# Minibinder substitutions against a Haemophilus Panacea domain protein

This site poses a problem of mixed chemistry: exposed hydrophobic side chains lie beside both acidic and basic ones, so a binder has to cover the nonpolar surface while accommodating the charges around it. The target is the antitoxin SocA-like Panacea domain-containing protein from Haemophilus, possibly a single domain of it, and the binder is a helical 94-residue minibinder. All structures and outcomes here are computed predictions, not laboratory measurements.

Target sequence: MSEKIDSVLTFIILNYYKPSISVFRLIRIMFLAEWYSAIIQEETLSSSVWYRRNFGPDSDDVTKSLLNLKDIYLEQNNDELDGISMSVFRTNNLHYCNLSALERNIVSLAMKHAKEFDFIEFDNYIENLFPMKNTAINAEINLKDLAKHAP

Starting binder: MDEKEEFLFIVKSFYELGYDFRFLTPKQQEKFKKDLLAEIKKNLDLSEEEFKIAEKLLEKVFKGDENFFNDLKKSGLSLDKLFKIAKFIKKVME

Each variant is built on the running best and compared with it. Substitutions are always in the binder.

## F21R + E94D

Binder Phe21, in helix 1, grazes target Met86. The C-terminal Glu94 forms a salt bridge with target Lys18 and rests on Phe119. It seems from the prediction that this variant binds far less strongly than the running best. No reliable complex emerges, and the cost cannot be divided between the new charge at 21 and the shorter acid at 94.

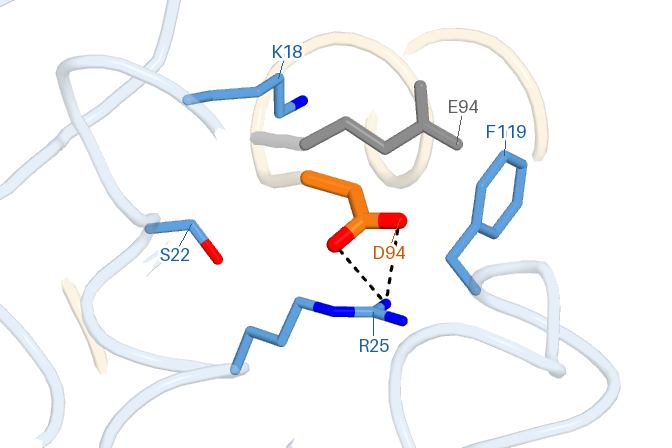
E94D near target Lys18, Ser22, Arg25 and Phe119, with the old side chain gray, the new one orange and target residues blue. Only one of the repeated predictions is pictured each time, with dashes for its possible hydrogen bonds; only those that persist from model to model count as bonds in the text.

## E94Q

Binder Glu94, the partner of target Lys18, becomes an amide of similar size. Compared with the running best, this binder shows a large predicted loss of affinity. Its position on the target is uncertain. Glutamine cannot form the salt bridge, which suggests that the side-chain charge matters.

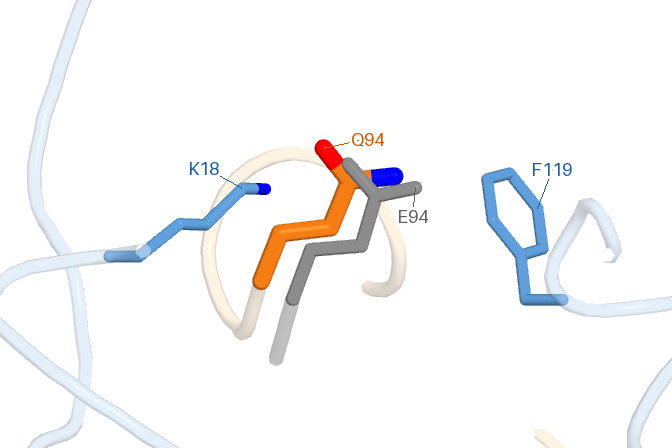
E94Q overlaid on the earlier pose, with target Lys18 and Phe119.

## Y19G

Binder Tyr19, in helix 1, lies against target Phe24 and Asp58 and hydrogen-bonds to the latter. Under Y19G, interaction with the target is expected to be strongly disfavoured. The complex is poorly defined. Glycine removes both ring and hydroxyl, and may also destabilize the helix.

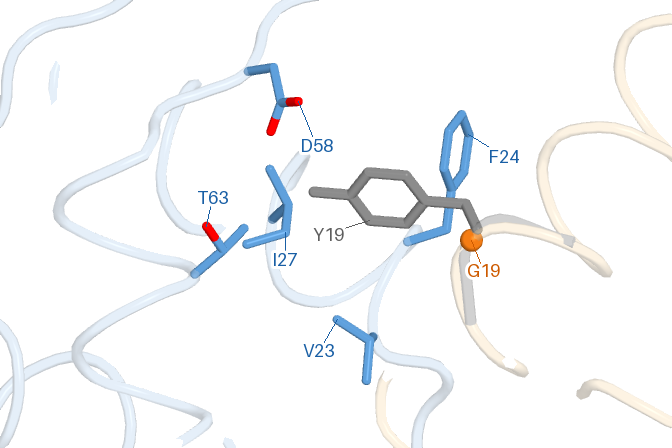
Y19G overlaid on the earlier pose, with target Val23, Phe24, Ile27, Asp58 and Thr63.

## L17F

Binder Leu17, also in helix 1, makes only marginal contact with target Met86. The L17F variant's affinity is estimated to be lower than that of the running best. No dependable pose is available to explain this, though an aromatic ring may be too bulky here.

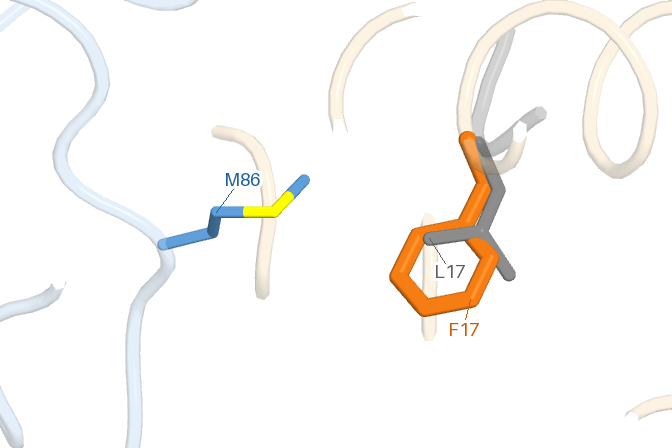
L17F beside target Met86.

## L17I + E94D

Binder Leu17, at the edge of target Met86, becomes its isomer, while Glu94, on target Lys18 and Phe119, is shortened. This binder is predicted to stick better than the running best, and both substitutions are carried forward.

Ile17 still only brushes Met86. Asp94 keeps the Lys18 salt bridge but leaves Phe119. These contacts do not explain the gain, and neither substitution is isolated. Since Asp94 is tolerated here, F21R is the likelier cause of the earlier loss.

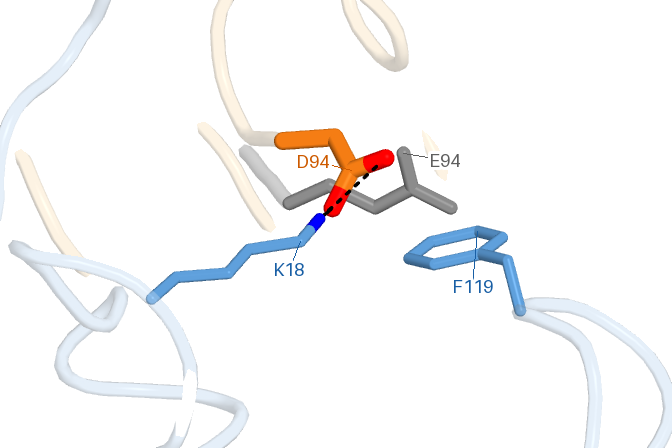
E94D with target Lys18 and Phe119.

## F32Y

Binder Phe32, in helix 2, covers target Ile84 and Met86. The bottom line on F32Y is that predicted binding is about the same, so Phe32 stays.

Tyrosine keeps that packing and also reaches target Gln76. Elsewhere, the backbone of binder Asp94 gains a hydrogen bond to target Lys18, while binder Val92 loses its backbone bond to Met86. The shared ring probably does the main work.

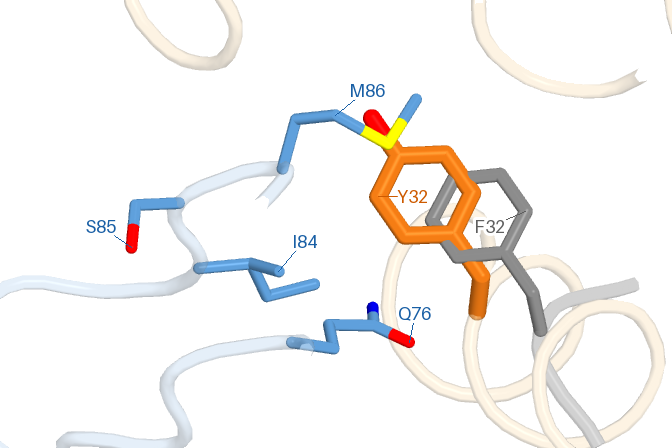
F32Y with target Gln76, Ile84, Ser85 and Met86.

## V11F + L36I

Binder Val11, in helix 1, sits against target Phe55, and Leu36, in helix 2, just reaches target Ile84. The modelled variant seems to bind about as strongly as the running best and is not kept.

Phe11 and Ile36 have the same partners as before, while binder Lys12 comes near the like-charged target Arg28. The larger side chain at 11 apparently finds little more to grip, although opposing effects could cancel.

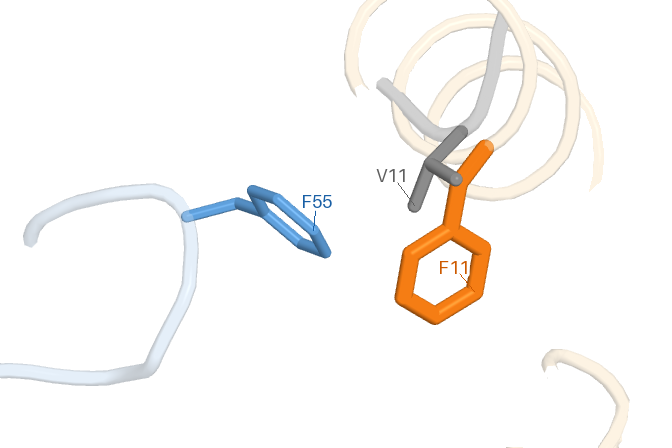
V11F against target Phe55.

## Y19W

In the running best, binder Tyr19 contacts target Val23, Phe24, Ile27 and Asp58, with a hydrogen bond to Asp58. The binder carrying Y19W shows a large loss of computed affinity by comparison. It has no convincing pose. Aromatic character alone appears insufficient, perhaps because the broader indole fits poorly and lacks tyrosine's hydroxyl.

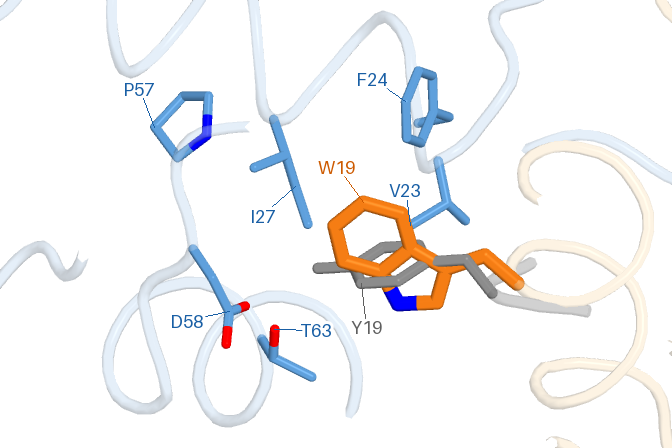
Y19W among target Val23, Phe24, Ile27, Pro57, Asp58 and Thr63.

## Y19S

Serine replaces binder Tyr19, whose ring lies on the target's Val23, Phe24 and Ile27 patch. Under this variant, the interaction is predicted to be heavily disfavoured. The binder cannot be placed reliably. Serine has a hydroxyl, but is probably too short either to fill the space or to reach target Asp58.

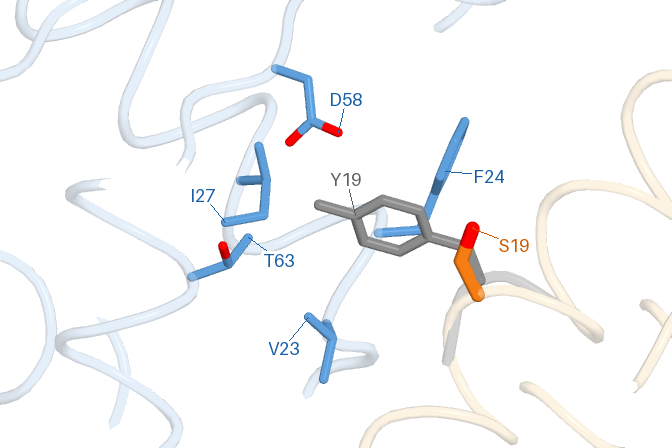
Y19S overlaid on the earlier pose, with target Val23, Phe24, Ile27, Asp58 and Thr63.

## K12E

Binder Lys12, in helix 1, leans on target Phe55. The K12E variant's affinity is estimated to be far below that of the running best. Its docking is uncertain, but repulsion is a plausible cause, since the reversed charge would sit near target Asp123 and Glu127.

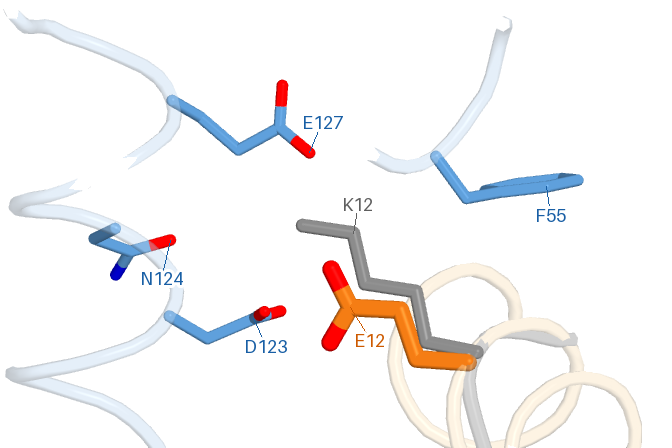
K12E overlaid on the earlier pose, with target Phe55, Asp123, Asn124 and Glu127.

## Y19D

A short acid replaces binder Tyr19, which spans the target's nonpolar patch and hydrogen-bonds to Asp58. This binder is expected to stick much worse than the running best. No well-defined complex results. Aspartate presumably gives up the ring's packing while bringing negative charge toward Asp58.

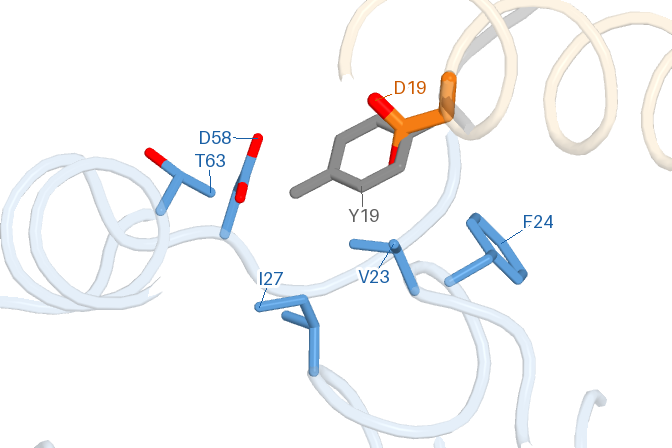
Y19D overlaid on the earlier pose, with target Val23, Phe24, Ile27, Asp58 and Thr63.

## K12R

Binder Lys12, resting on target Phe55, becomes another basic residue. The bottom line is essentially unchanged predicted binding, and lysine stays. Arg12 trades the Phe55 contact for a hydrogen bond to target Asn124. Taken with K12E, this suggests that charge matters more here than the exact partner.

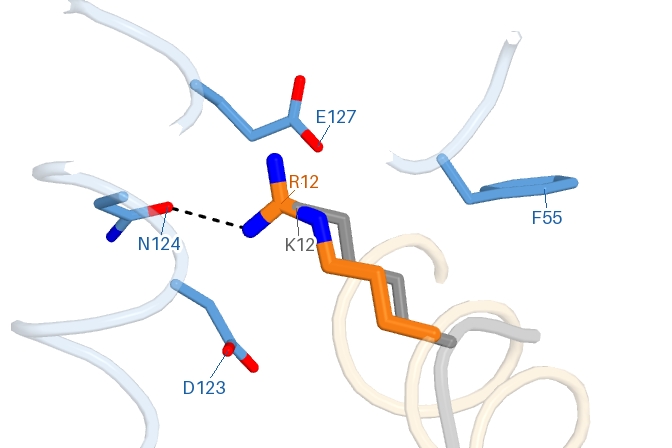
K12R with target Phe55, Asp123, Asn124 and Glu127.

## F69V

Binder Phe69, in helix 4, has no consistent contact with the target. The prediction suggests that the F69V variant binds more strongly than the running best, and Val69 is carried forward.

Valine only skims target Phe55, while binder Lys12 shifts from Phe55 to target Asp123. The benefit may be indirect, with a smaller side chain letting the helices settle differently.

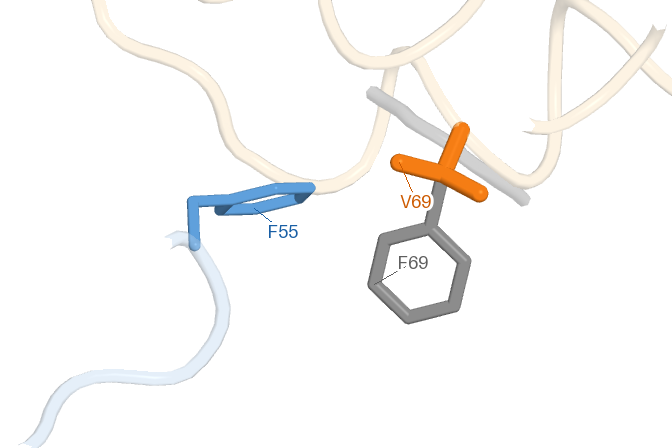
F69V near target Phe55.

## K12R + V92A

Binder Lys12 now contacts target Phe119 and forms a salt bridge with Asp123. Binder Val92, in helix 5, lies on target Ser85 and makes a backbone hydrogen bond with Met86. Relative to the running best, this variant shows a predicted loss of affinity.

Arg12 bonds to Asn124 in place of the salt bridge, Ala92 touches Ile84 without the backbone bond, and binder Glu16 approaches the like-charged Asp123. Either substitution could be responsible, because K12R was neutral only before F69V changed the contacts of Lys12.

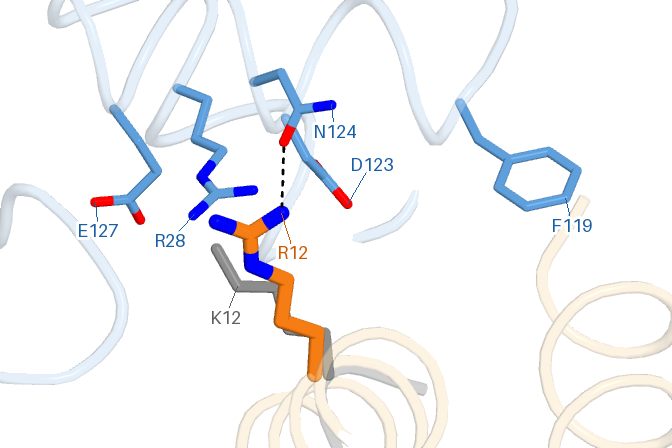
K12R with target Arg28, Phe119, Asp123, Asn124 and Glu127.

## R22E

Binder Arg22, in helix 1, has only a glancing contact with target Thr63. Under R22E, the modelled interaction is strongly disfavoured. No trustworthy pose remains, and so light a contact does not explain the size of the loss. Arginine may contribute through overall charge or the binder's own structure.

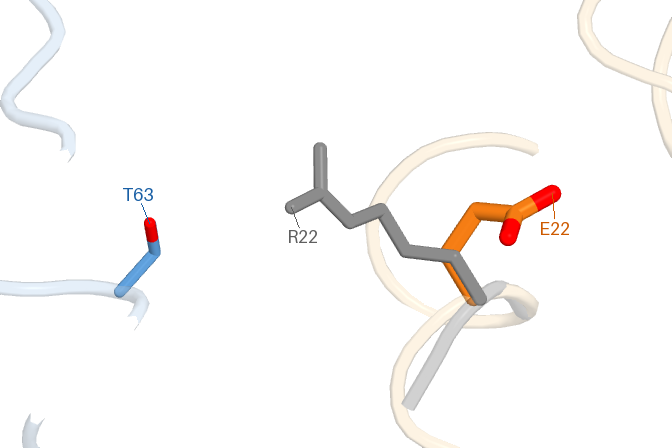
R22E overlaid on the earlier pose, with target Thr63.

## R22Y

An aromatic residue replaces binder Arg22 at the fringe of target Thr63. This variant's affinity is estimated to be much lower than that of the running best.

Tyr22 packs against target Leu67, binder Lys12 returns to target Phe55, and the backbone of binder Asp94 bonds to target Lys18. These added contacts do not account for the loss. Both replacements at 22 remove a positive charge, which may be the common cause.

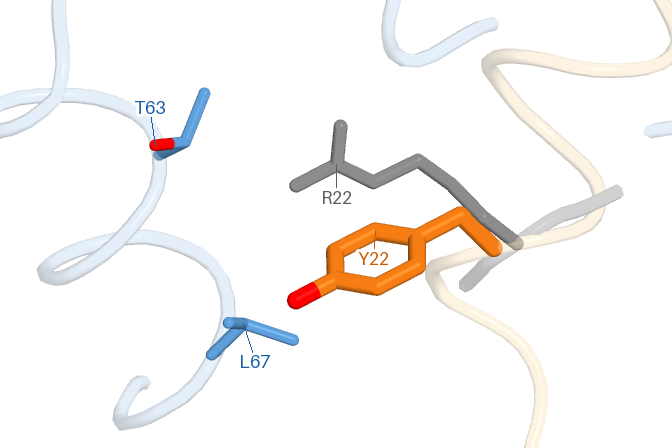
R22Y with target Thr63 and Leu67.

## E16A

Binder Glu16, in helix 1, hydrogen-bonds to target Ser22 and lies against Phe24. The binder bearing E16A is predicted to stick better than the running best, and Ala16 is carried forward.

Alanine gives up the hydrogen bond but nestles against target Phe24 and Phe119. Binder Lys12 gains a hydrogen bond to target Asn124, while binder Phe68 and Lys90 pick up target Phe55 and Asp118, respectively. A helix-friendly methyl group probably suits this aromatic spot better than a carboxylate near target Asp123.

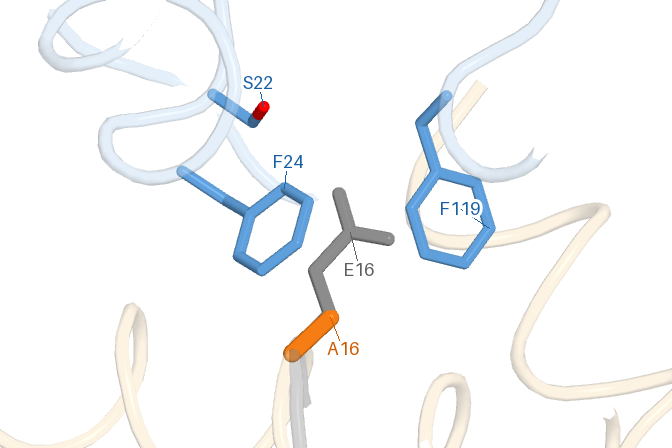
E16A with target Ser22, Phe24 and Phe119.

## V92I

Binder Val92 contacts target Ile84 and Ser85 and hydrogen-bonds to Met86, backbone to backbone. The bottom line on V92I is predicted binding about level with the running best, so valine stays. Ile92 retains only the Ser85 contact, which suggests that the backbone bond is not essential.

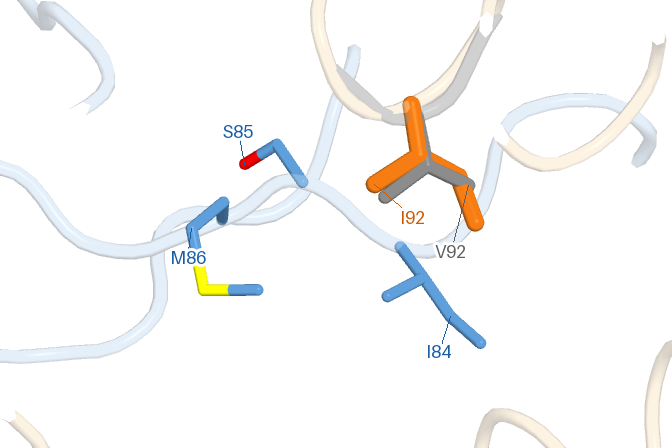
V92I with target Ile84, Ser85 and Met86.

## The final design

The best design overall carries E16A + L17I + F69V + E94D. It is predicted to bind far better than the starting binder, with a confidently modelled interface.

Final binder: MDEKEEFLFIVKSFYAIGYDFRFLTPKQQEKFKKDLLAEIKKNLDLSEEEFKIAEKLLEKVFKGDENFVNDLKKSGLSLDKLFKIAKFIKKVMD

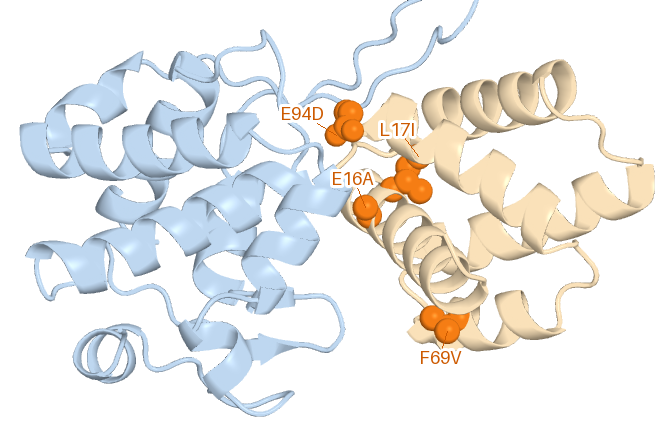
The final complex, with the target pale blue, the binder pale orange and the side chains that differ from the start as orange spheres.

## What this target wants from a binder

The predictions favor an interface centred on helix 1. Binder Tyr19 covers target Val23, Phe24 and Ile27, and glycine, serine, aspartate and tryptophan all fare much worse there. Its hydrogen bond to Asp58 is absent from the final model, so the ring's fit may matter most. Binder Tyr15, Asp20 and Phe23 are untested but keep their contacts: Tyr15 on target Phe24 and Phe55, Asp20 bonded to the backbone of target Val23 and Phe24, and Phe23 against target Val23, Thr63, Leu66 and Leu67.

Around this core, the predictions favor a small nonpolar residue at binder position 16, a basic one at 12 facing target Asp123, arginine at 22, and an acid at 94 near target Lys18 and Arg25. They also favor an aliphatic residue at 17 and valine over phenylalanine at 69. Phenylalanine or tyrosine serves at 32, and valine or isoleucine at 92.

They argue against acids at 12, 16, 19 and 22, tyrosine at 22, phenylalanine at 17, glutamine at 94 and probably arginine at 21. Light contact with the target is no guarantee that a position can be changed freely.